Mutating an antibody Fv against Cmr5

The starting design is an antibody Fv that sits across a mostly helical face of Cmr5, a CRISPR type III-B/RAMP module-associated protein from the TACK group of archaea. Nothing here was measured experimentally; both structures and binding effects are computational predictions.

Target sequence: MQNDTETKIKQDILAEIQTLEENYKIIYGFIAGTDYDPSTIGTSMQTFKDSLSRASAYVLALYNLKGRRVNIPWESLFTSLDYALATLSTSATIKQRDAVRAILSMSQEQMGQVLSYFAALKESLKS

Starting design: VH: QVQLVQSGAEVKKPGSSVKVSCKASGGTFTTYEYHWVRQAPGQGLEWIGRIWPYFDETNYNQKFKGRATITADKSTSTAYMELSSLRSEDTAVYYCARFMAKPPRGLYYWGQGTLVTVSS VL: QIQLTQSPSSLSASVGDRVTITCSASSSINDLYWYQQKPGKAPKAWIYYTDKLVSGVPSRFSGSGSGTDYTLTISSLQPEDFATYYCQQNSSKGITFGGGTKVEIK

Predicted starting complex, target first:
Amino acid sequence: MQNDTETKIKQDILAEIQTLEENYKIIYGFIAGTDYDPSTIGTSMQTFKDSLSRASAYVLALYNLKGRRVNIPWESLFTSLDYALATLSTSATIKQRDAVRAILSMSQEQMGQVLSYFAALKESLKS
Amino acid sequence: QVQLVQSGAEVKKPGSSVKVSCKASGGTFTTYEYHWVRQAPGQGLEWIGRIWPYFDETNYNQKFKGRATITADKSTSTAYMELSSLRSEDTAVYYCARFMAKPPRGLYYWGQGTLVTVSS
Amino acid sequence: QIQLTQSPSSLSASVGDRVTITCSASSSINDLYWYQQKPGKAPKAWIYYTDKLVSGVPSRFSGSGSGTDYTLTISSLQPEDFATYYCQQNSSKGITFGGGTKVEIK
Repeated sequence: MQNDTETKIKQDILAEIQTLEENYKIIYGFIAGTDYDPSTIGTSMQTFKDSLSRASAYVLALYNLKGRRVNIPWESLFTSLDYALATLSTSATIKQRDAVRAILSMSQEQMGQVLSYFAALKESLKS
Repeated sequence: QVQLVQSGAEVKKPGSSVKVSCKASGGTFTTYEYHWVRQAPGQGLEWIGRIWPYFDETNYNQKFKGRATITADKSTSTAYMELSSLRSEDTAVYYCARFMAKPPRGLYYWGQGTLVTVSS
Repeated sequence: QIQLTQSPSSLSASVGDRVTITCSASSSINDLYWYQQKPGKAPKAWIYYTDKLVSGVPSRFSGSGSGTDYTLTISSLQPEDFATYYCQQNSSKGITFGGGTKVEIK
């Protein structure tokens, strides 16, 4: 029963990590000026944000089962993503694209830290 | 502060291989792209390839596909480029560079360069 | 793979001259980067997103273009601007550099 619950939470975390990684690459391509599709950036930002929210909740649940506390240090990233999404929703003009890129590029280090955190967590879940 | 430190100059014979290292410090190693660019004497910049260590993804200039191998060691924050079947035309300075999607942007951080001389 | 053709390959100019360098892509691209390189040194990032100056780059530099055709302009050439300039595109399959434009003292 508890092992089934823990196993389910671990599986859910792993699925969210994949979603985070896929959407990070799309967001990265947008801010790097590589091959990007402007029509998908809003969906990718929203999906990344929602996946990060769920993954954070699953991590808290997992550590609670183990009787341990964990710190989730990326609250400001949610604020930045919300601002980027709101900025994008007004228009797809060049000026709005540049503004969204500026917001996302300021958050790029935090998104990288999120990915690094979950890569380390994925390794620890194998035991 | 970001710093890229490359291994020292090498003199190689035709037909051999060279492996150049690039140790990165500052920032999160795995989530940045590391690019290899060479410059023959009096010539322009030539992109060899890149690695994105988080994803274990590499891309190569087609000219070097089959001869160049780019790897990374996440535990030492070090990228490597190996070029095989060396010719005199491969004599160049080899640079590693970190691409910055965020400010300051572009291929902003460069190693000091590694001179590889291929001569008999 | 997208090819970048820079023109001219070299030019001679005097201090105070207006200099224009072109970069043409074999197919449409979203953004272009520019680099300055002086002899014996690694390249320096100069312009990103086609027309944005990297921090510390003098305002006499400007970039423009879209699609396949891009330019770098120096409005009044200064002694420290004599260098080789490279354009660069970034795609999911990698980077392409232009052949470079050497700006020399007349």

Residues are numbered sequentially along each chain, not by an antibody scheme. Heavy-chain Trp52, Tyr54 and Phe55 cover the target helix bearing Glu21, Tyr24, Lys25 and Tyr28, while CDR-H3 reaches between target Ile31 and Ser105. The light chain meets the target loop from Gly33 to Tyr36 and forms salt bridges with target Asp98 and Arg101. Each mutant is made from, and compared with, the best design so far, called the incumbent.

Mutant 1. Light-chain N90V replaces a CDR-L3 asparagine that rests against target Thr34. When it comes to this mutation, predicted binding stays about where it was, and the starting design remains the incumbent. Valine also rests against Thr34, which suggests that a side chain of similar size can serve here without the amide.

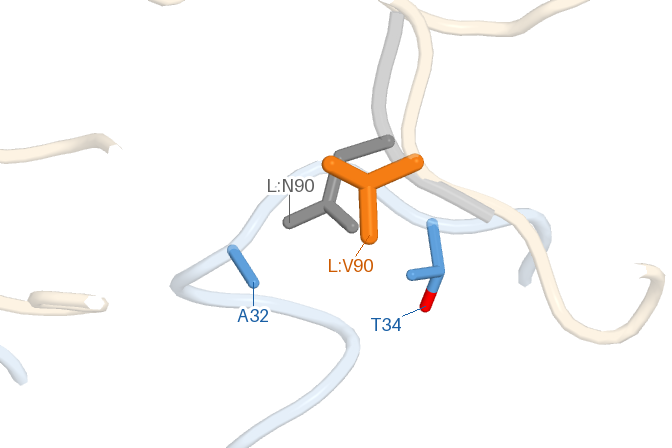
Light-chain N90V, with the old side chain in gray, the new one in orange, and target Ala32 and Thr34 in blue. Only one of the repeated predictions is pictured each time, with dashes for its possible hydrogen bonds; the discussion ignores those that don't recur across predictions.

Mutant 2. Heavy-chain P103N replaces a CDR-H3 proline that only grazes target Ser105. If it is introduced, the computed verdict for binding is improvement, and P103N is carried forward. Asparagine also only grazes Ser105, so direct contact does not explain the gain. Elsewhere, heavy-chain Thr31 engages target Tyr24, while heavy-chain Ala101 withdraws from target Tyr28, Ile31 and Ala32. Removing the proline ring may let the loop settle differently.

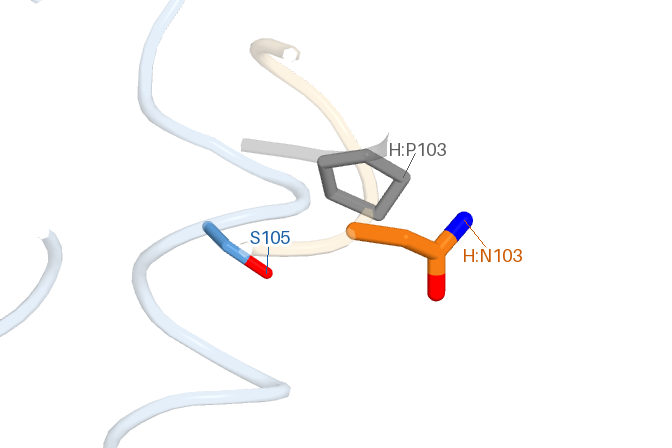
Heavy-chain P103N beside target Ser105.

Mutant 3. Heavy-chain A101V enlarges a CDR-H3 alanine that now only brushes target Ser105, Met106, Gln108 and Glu109. If it is made, binding is predicted to be far poorer, so the incumbent stands. Valine packs against target Tyr28, Ile31, Ala32 and Gln108, and its backbone hydrogen-bonds to Ser105, but heavy-chain Thr31 loses its hold on target Tyr24. The branched side chain may act as a wedge, making local contacts at the expense of the wider fit.

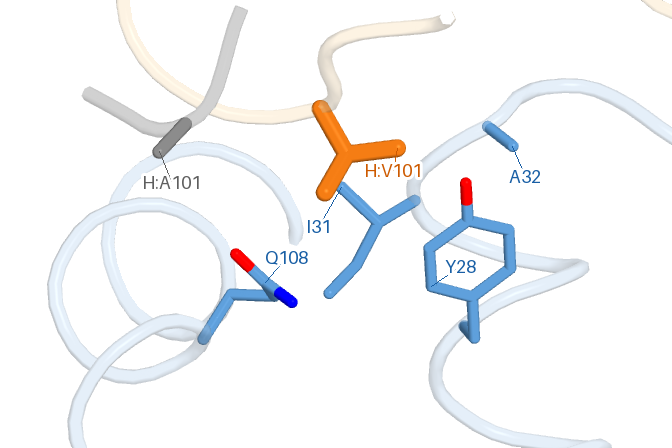
Heavy-chain A101V among target Tyr28, Ile31, Ala32 and Gln108, with the old binder laid onto the new pose.

Mutant 4. Heavy-chain A101G removes the methyl group from that same lightly engaged alanine. Should the binder carry it, its predicted affinity rises, and A101G joins P103N in the incumbent. The glycine backbone hydrogen-bonds to target Ser105, although heavy-chain Pro104 leaves target Ile31. Less bulk and more backbone freedom probably let the main chain approach the helix.

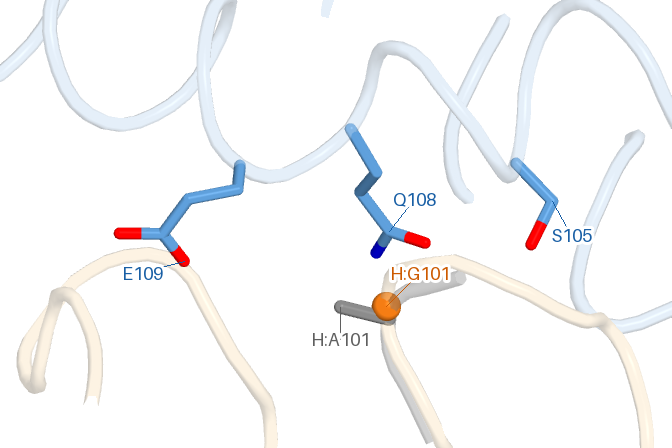
Heavy-chain A101G near target Ser105, Gln108 and Glu109.

Mutant 5. Heavy-chain G101L puts a large aliphatic side chain on the glycine whose backbone bonds to target Ser105. With this mutation, modelled binding gets worse, and glycine stays. Leucine loses that bond and merely skims target Ile31, Ser105 and Gln108. Together with the alanine and valine results, this suggests that a side chain here hinders the loop's approach.

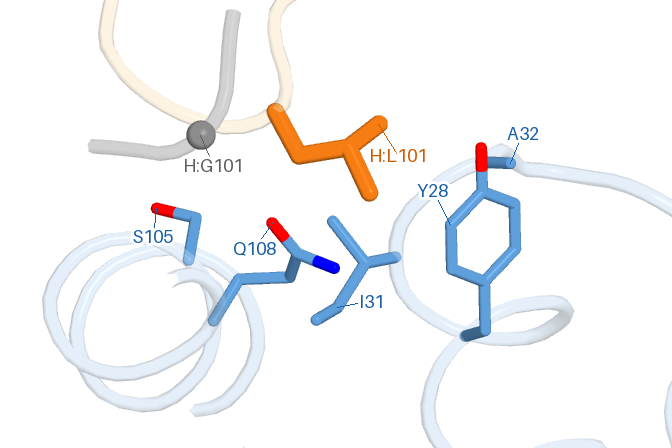
Heavy-chain G101L with target Tyr28, Ile31, Ala32, Ser105 and Gln108.

Mutant 6. Heavy-chain E33V replaces a CDR-H1 glutamate that lies against target Tyr28 and hydrogen-bonds to it through its own backbone. If it is introduced, the predicted verdict is impaired binding, and the incumbent is unchanged. Valine still touches Tyr28, but the hydrogen bond goes, as does the packing of heavy-chain Thr28 against target Glu109 and Gln113. Valine may be too short to meet the ring without shifting the loop.

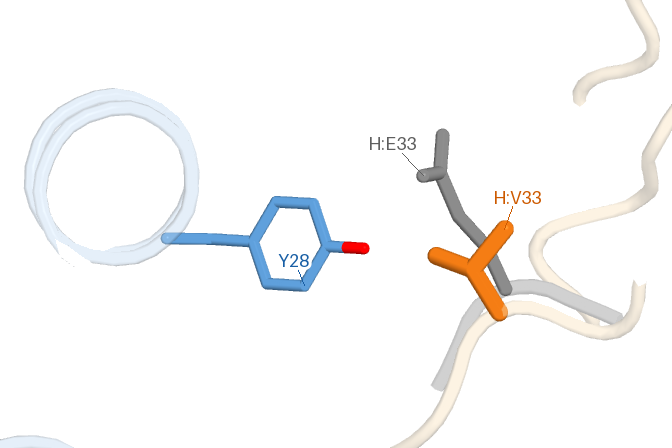
Heavy-chain E33V beside target Tyr28.

Mutant 7. Heavy-chain E33I exchanges the same glutamate, still against target Tyr28, for isoleucine. If it is made, binding is expected to be better, and E33I enters the incumbent. Isoleucine keeps both the packing and the backbone hydrogen bond. Heavy-chain Phe99 now also meets Tyr28, and heavy-chain Gly101 moves its hydrogen bond from target Ser105 to Gln108. One carbon longer than valine, isoleucine seems to offer the ring a nonpolar surface at a suitable distance.

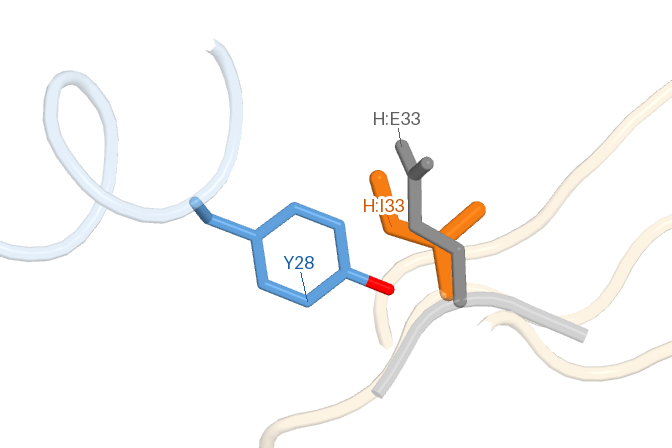
Heavy-chain E33I beside target Tyr28.

Mutant 8. Heavy-chain T28S trims a CDR-H1 threonine that leans on target Glu109 and Gln113, with its backbone bonded to Glu109. Should the binder carry it, its computed affinity falls, so threonine is retained. Serine keeps the backbone bond and adds a side-chain hydrogen bond to Glu109, but loses the packing. The threonine methyl group is apparently worth more than the added polar contact.

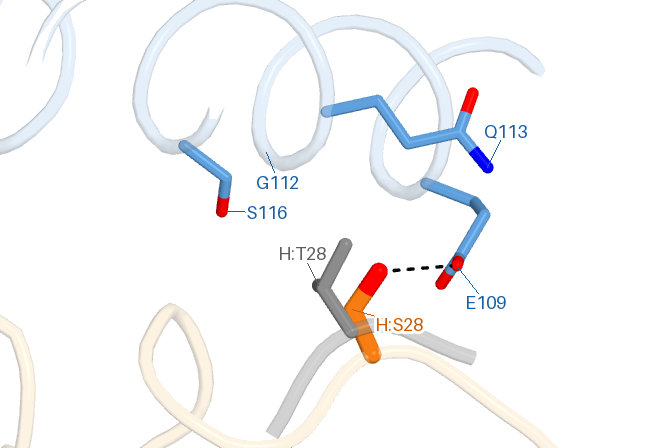
Heavy-chain T28S with target Glu109, Gly112, Gln113 and Ser116.

Mutant 9. Light-chain N90D puts a charge where asparagine touches target Thr34 and, in this incumbent, hydrogen-bonds to the backbone of target Ala32. When it comes to this exchange, predicted binding hardly moves, and it is not adopted. Aspartate gives up the Ala32 bond, lies against target Gly33 and bonds to Thr34 through its backbone. The rearranged contacts may roughly repay those lost.

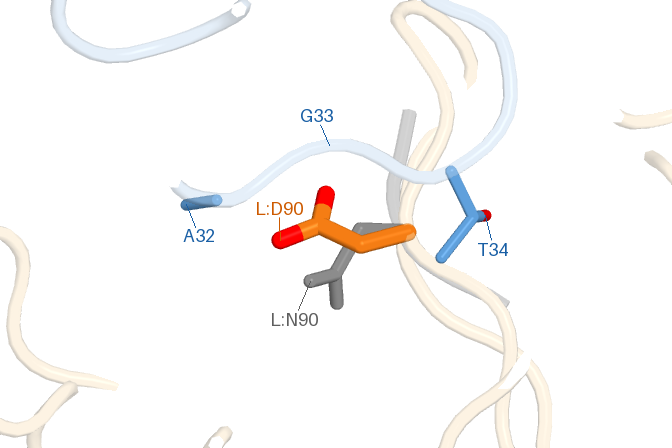
Light-chain N90D near target Ala32, Gly33 and Thr34.

Mutant 10. Light-chain N90Y substitutes an aromatic ring for that asparagine beside target Ala32 and Thr34. If it is introduced, the modelled verdict for binding is impairment, and asparagine stays. Tyrosine packs against both residues without the hydrogen bond, while heavy-chain Phe55 and Phe99 part from target Tyr24 and Tyr28, respectively. Since valine and aspartate are tolerated, bulk is the likelier problem than the missing amide.

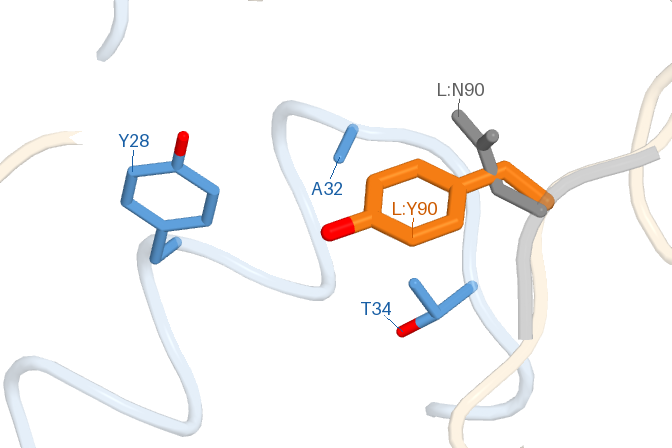
Light-chain N90Y near target Tyr28, Ala32 and Thr34.

Mutant 11. Heavy-chain I33F replaces the isoleucine that contacts target Tyr28 through both side chain and backbone. If it is made, binding is predicted to be much poorer, and the incumbent holds. Phenylalanine preserves both contacts, but heavy-chain Phe99 loses target Tyr28 and Ile31, and heavy-chain Gly101 loses its bond to target Gln108. The larger ring probably crowds the neighboring CDR-H3.

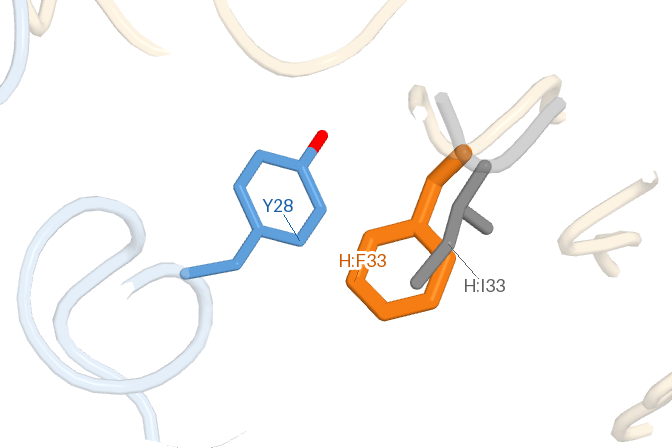
Heavy-chain I33F beside target Tyr28.

Mutant 12. Light-chain Y33E replaces a CDR-L1 tyrosine that hydrogen-bonds to the backbone of target Ala32. Should the binder carry it, its predicted affinity falls sharply, so tyrosine is kept. Glutamate finds no lasting contact with the target. It is shorter and, when charged, cannot donate a hydrogen bond, which plausibly makes it a poor partner for the carbonyl groups at this helix end.

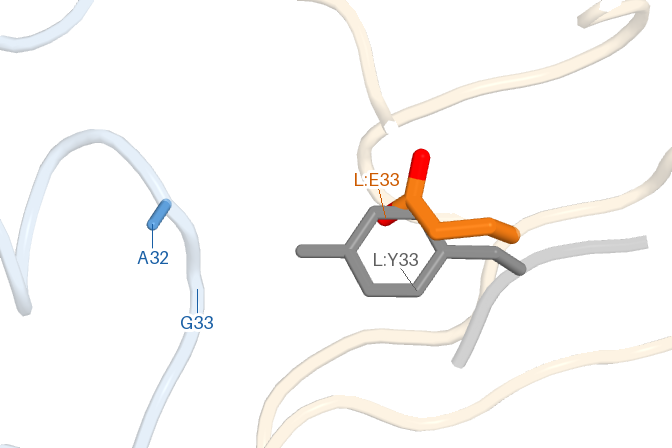
Light-chain Y33E with target Ala32 and Gly33.

Mutant 13. Light-chain N30F changes a CDR-L1 asparagine that sits against target Tyr36. With this mutation, computed binding gets worse, and the incumbent remains. Phenylalanine makes only glancing contact with target Gly33, Thr34, Tyr36 and Arg97, and heavy-chain Met100 takes over from Phe99 at target Tyr28 and Ile31. Despite the nearby tyrosine, the target loop seems to offer no snug site for another ring.

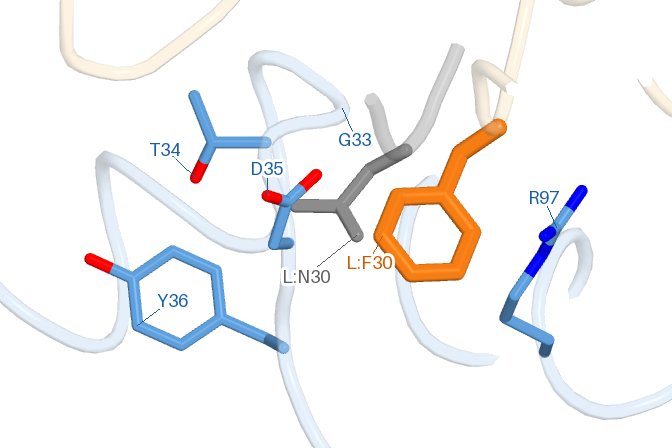
Light-chain N30F with target Gly33, Thr34, Asp35, Tyr36 and Arg97.

Mutant 14. Heavy-chain Y54T shortens a CDR-H2 tyrosine that nestles among target Glu21, Leu115 and Ala119, hydrogen-bonding to Glu21 and the Leu115 backbone. If it is introduced, the predicted verdict for binding is severe impairment, and it is set aside. Threonine retains only the packing against Leu115. It presumably lacks the reach that lets tyrosine span two target helices.

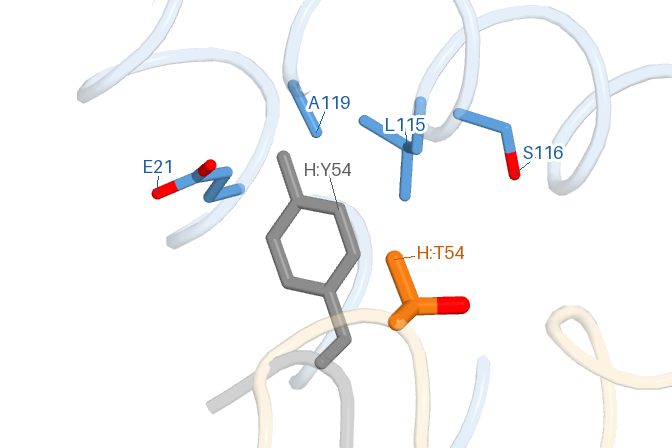
Heavy-chain Y54T with target Glu21, Leu115, Ser116 and Ala119.

The best design overall is mutant 7, which carries heavy-chain E33I, A101G and P103N with the light chain unchanged. It is predicted to bind far better than the starting design, and its interface is modelled with confidence.

Final design: VH: QVQLVQSGAEVKKPGSSVKVSCKASGGTFTTYIYHWVRQAPGQGLEWIGRIWPYFDETNYNQKFKGRATITADKSTSTAYMELSSLRSEDTAVYYCARFMGKNPRGLYYWGQGTLVTVSS VL: QIQLTQSPSSLSASVGDRVTITCSASSSINDLYWYQQKPGKAPKAWIYYTDKLVSGVPSRFSGSGSGTDYTLTISSLQPEDFATYYCQQNSSKGITFGGGTKVEIK

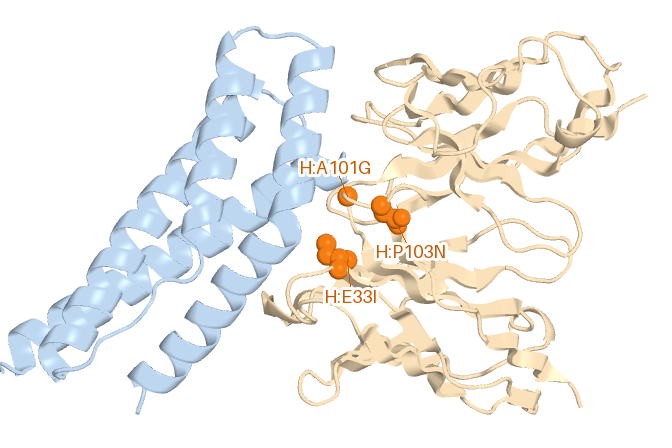
The whole final complex, with the target in pale blue, the binder in pale orange and the side chains that differ from the start as orange spheres.

Against this face of Cmr5, the predictions favor aromatic packing around target Tyr24 and Tyr28, supplied by heavy-chain Trp52, Phe55 and Phe99, with isoleucine at heavy-chain position 33 rather than the smaller valine or larger phenylalanine. They favor tyrosines at heavy-chain 54 and light-chain 33, both of which reach the target backbone. CDR-H3 fares best with glycine at 101 and asparagine rather than proline at 103.

Around this core, the predictions prefer threonine at heavy-chain 28, asparagine at light-chain 30 and a compact residue at light-chain 90. Salt bridges from heavy-chain Glu57 and light-chain Asp31 and Lys52 to target Lys25, Arg101 and Asp98, respectively, persist, though no mutant tests them. The changes to avoid are shortening the anchoring tyrosines and adding bulk at heavy-chain 101 or beside the target loop, even where a larger residue makes new contacts of its own.